The target is a DUF6950 domain-containing protein from Yersinia, possibly represented here by a single domain: MNHGRITSYLSQIMEEQFEFGKNDCHIMAFSVVDLILDTEYRLELIGKYKTSKAGFKHLAKTGTFKNITHLCQVLADQVEIPRDGDILLDGQHCSIYWMGKYLVLNEETNKYQIERYSHDDSTCLIYRIREGQ

The starting design is a minibinder of 73 residues: MTLLEIFYRLEELYLETEDPELKLAVLEAKAAVFEAAMRSGELEKTFNDVPPERRESFYRFLEQVIEMDRAEQ

Predicted starting complex, target first:
Amino acid sequence: MNHGRITSYLSQIMEEQFEFGKNDCHIMAFSVVDLILDTEYRLELIGKYKTSKAGFKHLAKTGTFKNITHLCQVLADQVEIPRDGDILLDGQHCSIYWMGKYLVLNEETNKYQIERYSHDDSTCLIYRIREGQ
Amino acid sequence: MTLLEIFYRLEELYLETEDPELKLAVLEAKAAVFEAAMRSGELEKTFNDVPPERRESFYRFLEQVIEMDRAEQ
Repeated sequence: MNHGRITSYLSQIMEEQFEFGKNDCHIMAFSVVDLILDTEYRLELIGKYKTSKAGFKHLAKTGTFKNITHLCQVLADQVEIPRDGDILLDGQHCSIYWMGKYLVLNEETNKYQIERYSHDDSTCLIYRIREGQ
Repeated sequence: MTLLEIFYRLEELYLETEDPELKLAVLEAKAAVFEAAMRSGELEKTFNDVPPERRESFYRFLEQVIEMDRAEQ
């Protein structure tokens, strides 16, 4: 796992205005997966939709994975204690665990911010991408 | 063991520890180890793949992580 490239990506999207089809939580998760696995799955989503509903339909219709849950079932193992790069999945919402934090959209600023992960309060499933081998 | 490896082990301990006073102590240690890694240049060795034009925002992100840890104490 290349910590520098993933940190660079997450820091970049935190400075951007939120936009479906550019930096939404699915594109963020797919982008981190691509950085871990050296793949290009995010290209199936980038620029392909402008709303949440259209994004779910687009992925289900034309994506390699039907949704983020399907990606996790195929490429990841469910774990109980998060580590850097793990996908946090709560229903249709997802985020990335990184350095004890995760990214959450701040609707007042329309930008991502970090929040502390609280294991005792978490309702998320945690998925770790299987790296090579 | 590098300072960043110690930082990640402290993160695991923070998540596994249930005692609030111990969690705060671990959080304080985690922040101190991270600052030591920045001062020693160990952080730059690990993150040398960061493009020069993104280094300022990259360090702002890391500083936010540390500031949040301190605010929780």

The site on the target comprises a helical face running from H3 to E15, strand residues Y97, W98, K101 and I114 to R116, and loop residues N2, D84, M99 and G100. The binder meets it chiefly through its first and third helices and the loop preceding the third. All structures and effects on binding described here come from computation, not experiment. Each variant is compared with the reference, the best design up to that point.

If E11D/K30Q were introduced, binding would probably be compromised. Binder E11 hydrogen-bonds to target Y97, while binder K30 lies near the like charges of target K101 and R116. The variant has no reliable pose. The shorter aspartate may fail to reach the tyrosine, although the two substitutions cannot be separated.

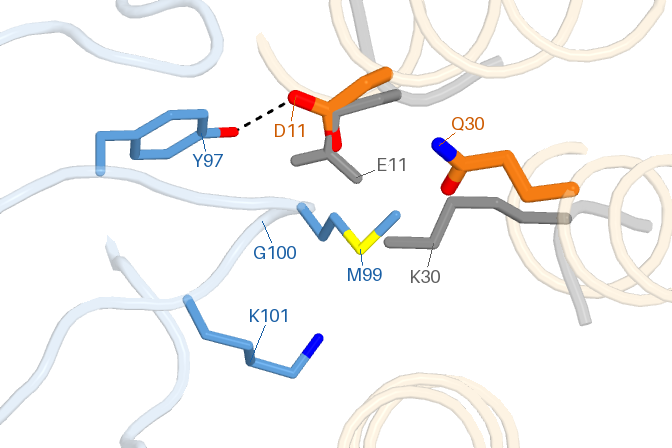
E11D/K30Q near target Y97, M99, G100 and K101, with old side chains gray, new ones orange and target residues blue. Dashes in these pictures mark polar contacts in a single prediction; the text goes by what most predictions agree on, which may be fewer bonds.

For D69L, the predicted outcome is a loss of affinity. In the third helix, binder D69 forms salt bridges with target K101 and R116. Leucine cannot pair with either charge, which plausibly explains why the complex is no longer modelled with confidence.

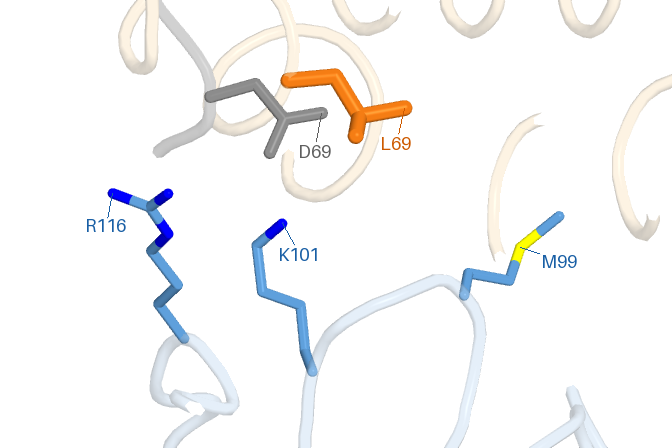
D69L beside target M99, K101 and R116.

Set against the reference, S40A/R54N is superior in predicted binding. Binder position 40, in the second helix, makes no lasting target contact with either side chain. In the third helix, R54 hydrogen-bonds to target Q12, whereas N54 only grazes target S8; binder F47 also leaves target G4. These contacts do not explain the gain. Both substitutions are carried forward.

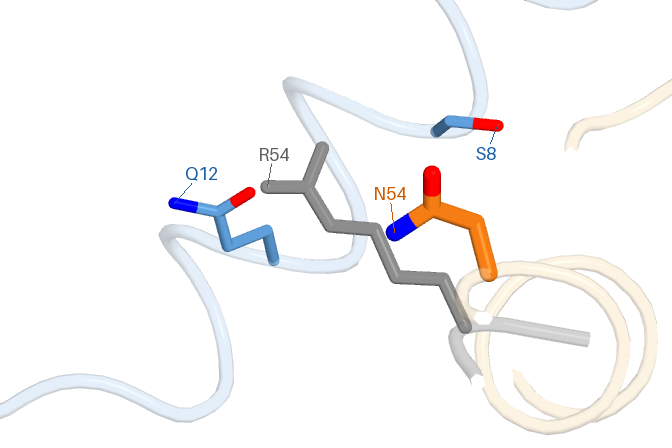
R54N beside target S8 and Q12.

Introducing L62F would probably impair binding. Binder L62, in the third helix, rests against target M99, and phenylalanine reaches target T7 as well. The extra contact brings no benefit, perhaps because the ring crowds the space between the proteins.

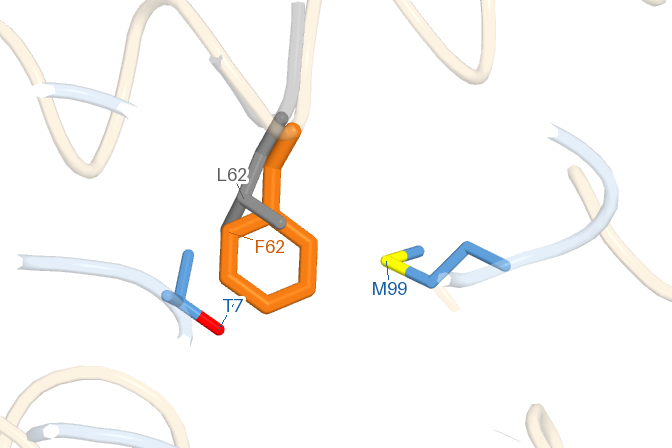
L62F beside target T7 and M99.

E44Q is predicted to leave affinity essentially unchanged. Neither side chain at this binder loop position engages the target consistently. Hydrogen bonds appear from binder N54 to target S8 and from the binder M68 backbone to target R116, but the substitution is not retained.

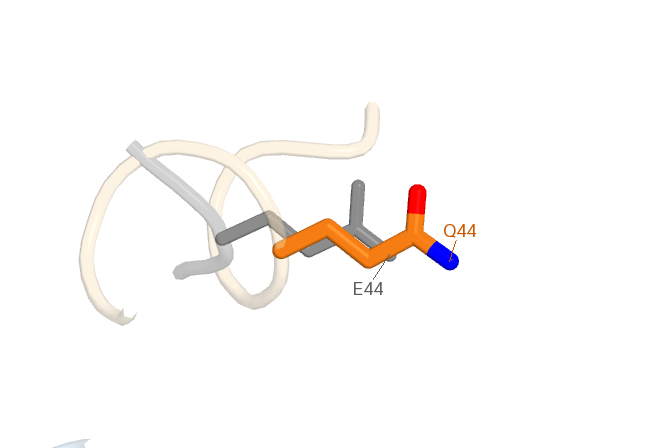
E44Q, with no target residue close enough to be drawn.

The L15V/D69R variant is far inferior to the reference in computed binding. Binder L15, in the first helix, lies against target P82 and Y117, and binder D69 pairs with target K101. No dependable pose emerges. Arginine would bring a positive charge up to that lysine, a likely source of repulsion, though the shorter valine may also contribute.

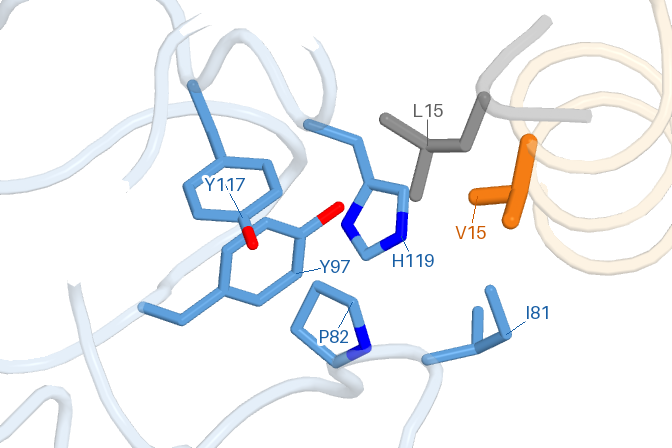
L15V laid onto the earlier design's pose, with target I81, P82, Y97, Y117 and H119.

With Q64E, binding would probably improve. Binder Q64, in the third helix, only skims target M14 and I114, whereas glutamate settles against I114. Binder N54 gains hydrogen bonds to target S8 and Q12, and binder S57 meets target S11, although the salt bridge from binder E12 to target R83 is lost. Since E64 forms no salt bridge itself, the benefit may lie in better seating of the helix. This variant becomes the reference.

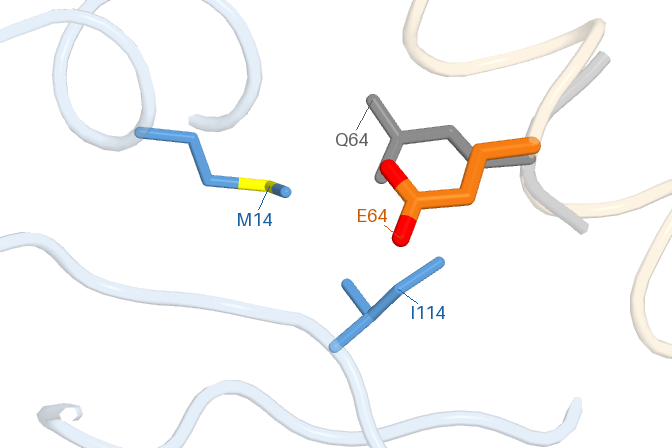
Q64E beside target M14 and I114.

For L62K/D69E, the prediction is a large loss of affinity, with no trustworthy pose. Binder L62 now contacts target T7 and M99, a largely nonpolar setting that should accommodate lysine poorly. Glutamate preserves the charge of binder D69 but may be too long for the same bridge to target K101. Either could be responsible.

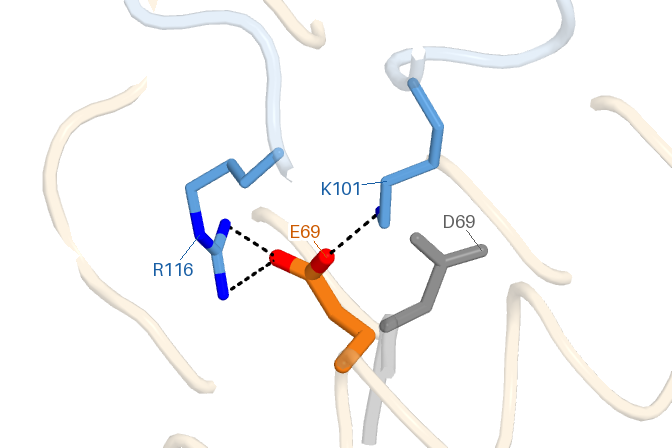
D69E beside target K101 and R116.

F47R/D49L falls far below the reference in modelled binding. In the binder loop, F47 lies on target G4, while D49 hydrogen-bonds to target N2 and rests against R5. The pose shifts: R47 reaches target M1 and forms a salt bridge with E131, and L49 scarcely meets N2. Binder Y8 and E11 leave target M99, and E11 approaches the like charge of target D84. The new bridge apparently cannot compensate for this disruption.

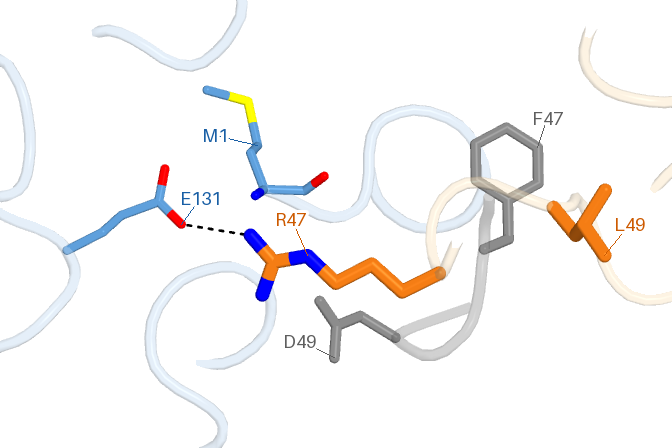
F47R/D49L with target M1 and E131, the old binder laid onto the new pose.

If E64V/E72Q were made, binding would probably suffer severely. Binder E64 contacts target I114, and binder E72, at the end of the third helix, lies along target R116 and forms a salt bridge with it. The variant cannot be placed confidently. Glutamine removes the bridging charge and valine is less favorable in a helix, but their effects are not separable.

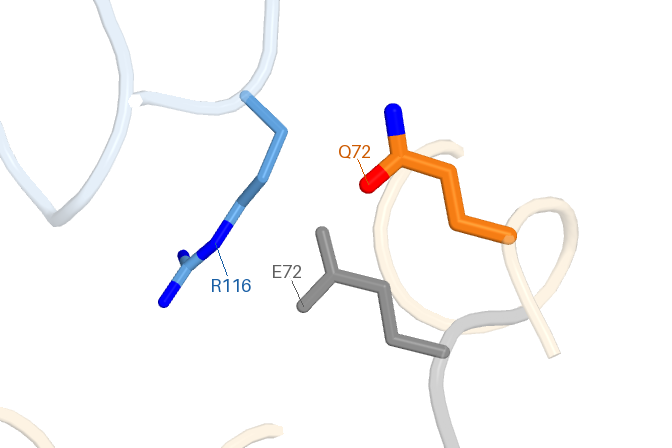
E72Q beside target R116.

D69S carries a large predicted loss of affinity and yields no reliable complex. Serine is polar, but lacks the charge with which binder D69 pairs with target K101. Together with the leucine result, this suggests that the position needs a carboxylate, and that polarity alone is insufficient.

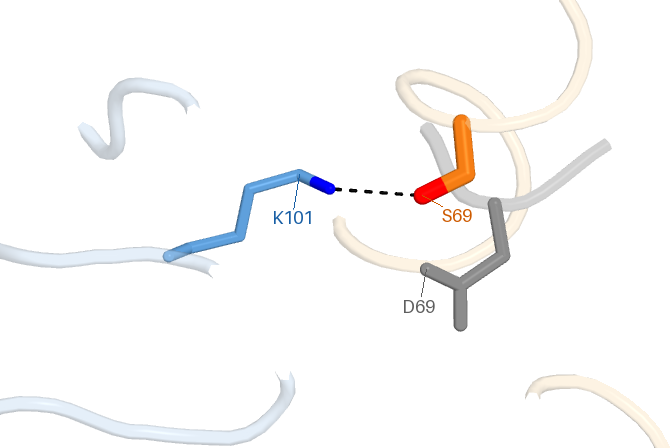
D69S beside target K101.

Compared with the reference, E11R/D49S is far inferior in predicted binding. Binder R11 keeps the contact that E11 makes with target M99 and adds a salt bridge to target D84. Binder S49 still touches target R5 but lacks the hydrogen bond of D49 to target N2, and binder S57 loses its bond to target S11. The lost hydrogen bonds may outweigh the new charge pair.

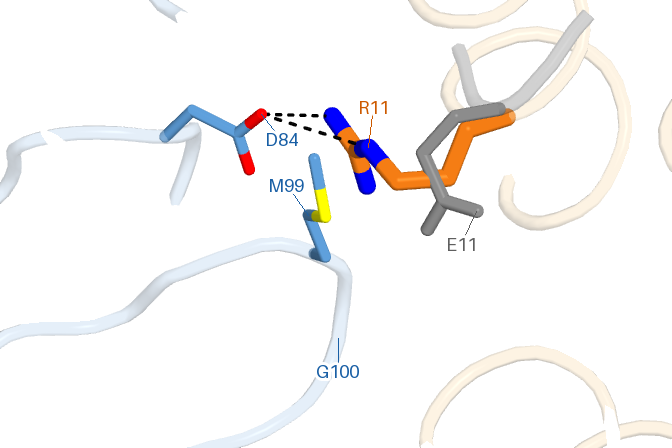
E11R beside target D84, M99 and G100.

Making T2S/R55F would probably weaken binding greatly. Neither binder position, one at the N terminus and one in the third helix, holds a target contact before or after. Nevertheless the pose shifts, parting binder Y8 from target M99 and binder V50 from target S8, and breaking the hydrogen bond of binder N54 to S8. The effect is presumably indirect.

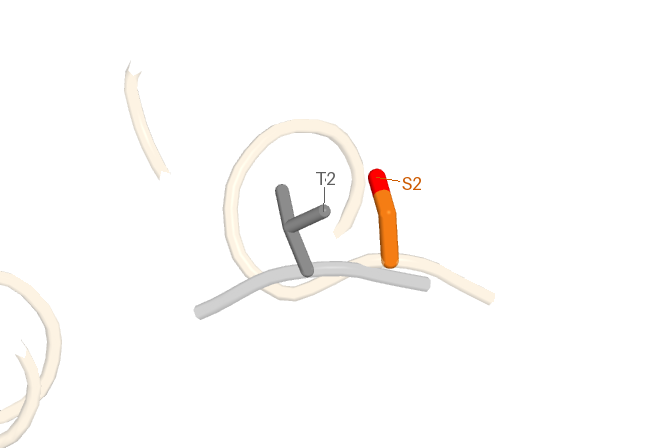
T2S, with the old binder laid onto the new pose and no target residue close enough to be drawn.

For F61Y, the computed outcome is a large loss of affinity. Binder F61, in the third helix, nestles among target T7, S11, M14, W98 and I114. Tyrosine adds a contact with target M99 and a hydrogen bond to the W98 backbone, but leaves S11. Binder S57 also loses its bond to target S11 and its contact with target E15, and binder V65 leaves M99. Fitting a hydroxyl into this mostly hydrophobic pocket seems to disturb the neighboring contacts.

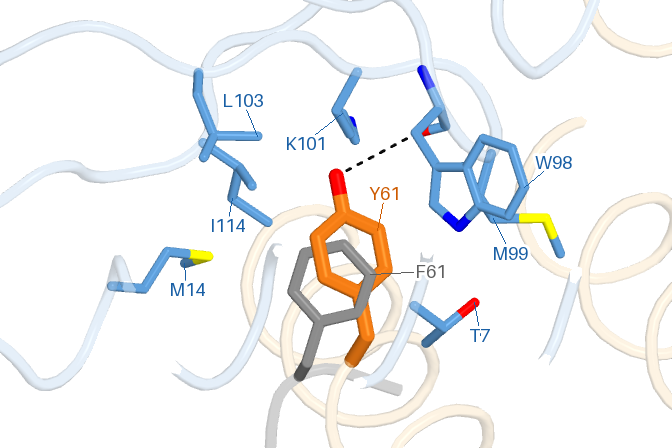
F61Y among target T7, M14, W98, M99, K101, L103 and I114.

L15Y/E64A proves far inferior to the reference in modelled binding. Binder L15 now sits against target G100, whereas tyrosine contacts target Y97. Alanine keeps little of the contact between binder E64 and target I114, and binder N54 loses its hydrogen bond to target Q12. This partly undoes what Q64E brought, although the larger ring may share the blame.

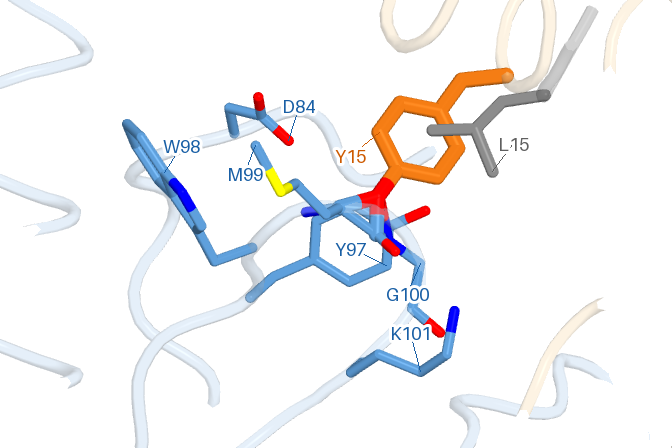
L15Y beside target D84, Y97, W98, M99, G100 and K101.

With R9L/L62V, binding would probably be much improved. Binder position 9, in the first helix, has no persistent target contact in either form. Valine only brushes target T7 and M99, against which binder L62 rests, while binder V65 gains contact with target K101. Binder V50 leaves target S8, and binder N54 exchanges its hydrogen bond to S8 for packing. Less bulk at position 62 may ease the fit, consistent with the phenylalanine result, but L9 could equally act through the binder's fold. Both substitutions enter the reference.

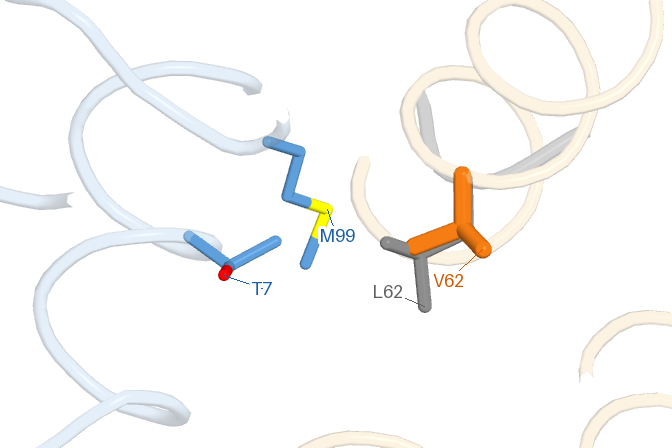
L62V beside target T7 and M99.

For V65A/M68E, a large loss of affinity is predicted, and the pose becomes uncertain. In the third helix, binder V65 covers target M99 and K101, and binder M68 spans target K101, I114, E115 and R116. Alanine offers less nonpolar surface, and glutamate, despite the basic residues nearby, would place a charge beside I114 and E115. Lost hydrophobic packing is a plausible cause.

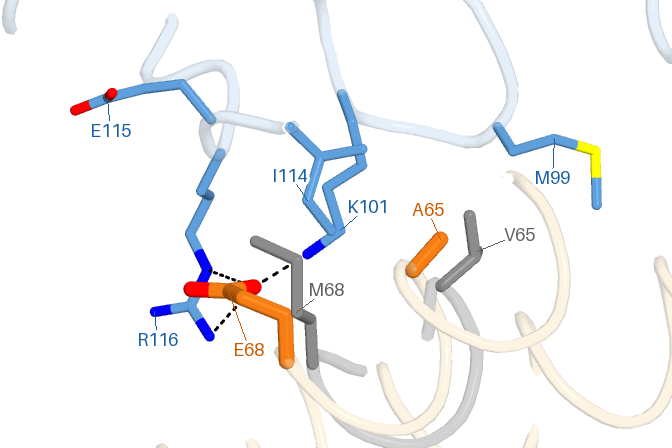
V65A/M68E beside target M99, K101, I114, E115 and R116.

Against the reference, F7R/N54L is far inferior in computed binding. Binder F7, in the first helix, lies on target M99, whereas arginine forms a salt bridge with target D84. Binder L54 touches target S8 and bonds to it through the backbone, but lacks the hydrogen bond of N54 to target Q12. The pose shifts, separating binder Y8, L15 and D49 from target H3, G100 and N2, respectively. Again, a new bridge does not appear to repay the contacts given up.

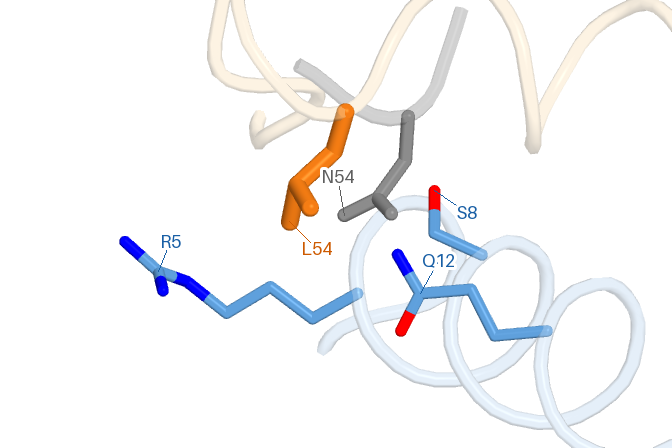
N54L with target R5, S8 and Q12, the old binder laid onto the new pose.

If S57T/E64F were introduced, binding would probably be severely compromised. Binder S57 fits against target S11 and hydrogen-bonds to it, while binder E64 contacts target I114. No credible pose is obtained. Both replacements add bulk to the same helix face, so either may obstruct its approach.

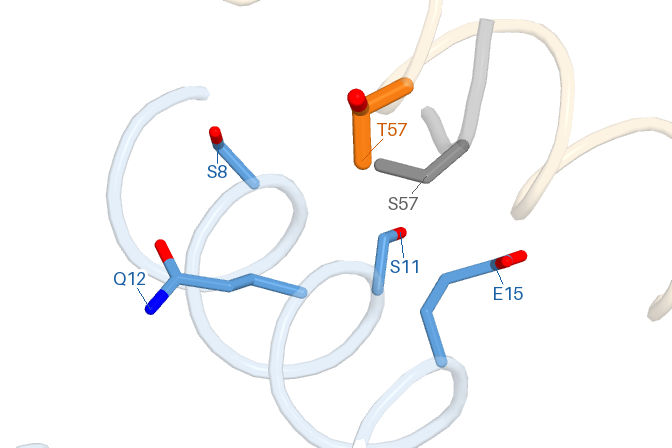
S57T beside target S8, S11, Q12 and E15.

The best design overall carries R9L/S40A/R54N/L62V/Q64E. It has a confidently modelled interface and is predicted to bind far better than the starting design: MTLLEIFYLLEELYLETEDPELKLAVLEAKAAVFEAAMRAGELEKTFNDVPPENRESFYRFVEEVIEMDRAEQ

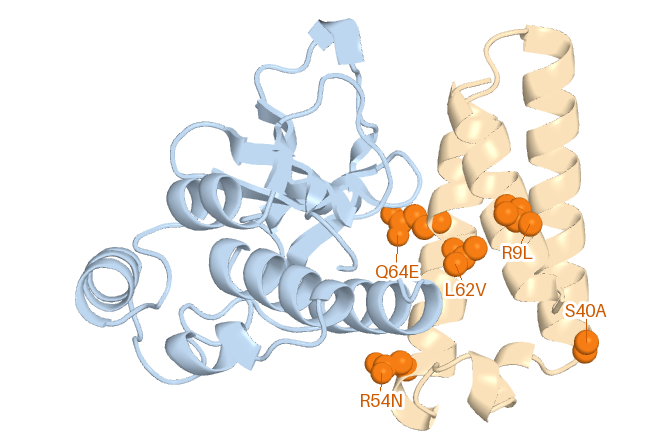
The final complex, with the target pale blue, the binder pale orange and side chains that differ from the start as orange spheres.

The predictions favor an interface carried by the binder's third helix. Single substitutions give the clearest evidence: phenylalanine at 61 for the pocket around target M14, W98 and I114, aspartate at 69 opposite target K101, and glutamate rather than glutamine at 64 against target I114. Paired substitutions suggest, less directly, compact valine at 62, nonpolar V65 and M68 over the target's M99 to R116 surface, acidic E72 near target K101 and R116, and small polar N54 and S57 facing target S8, S11 and Q12. Binder R60 also pairs with target E15, though it is never varied. Outside this helix, the models favor keeping binder F7, E11 and L15 around target M99, and binder D49 against target N2 and R5. They disfavor removing the charge at 69, adding a hydroxyl at 61 or bulk at 62, and giving up established packing and hydrogen bonds in exchange for a new salt bridge.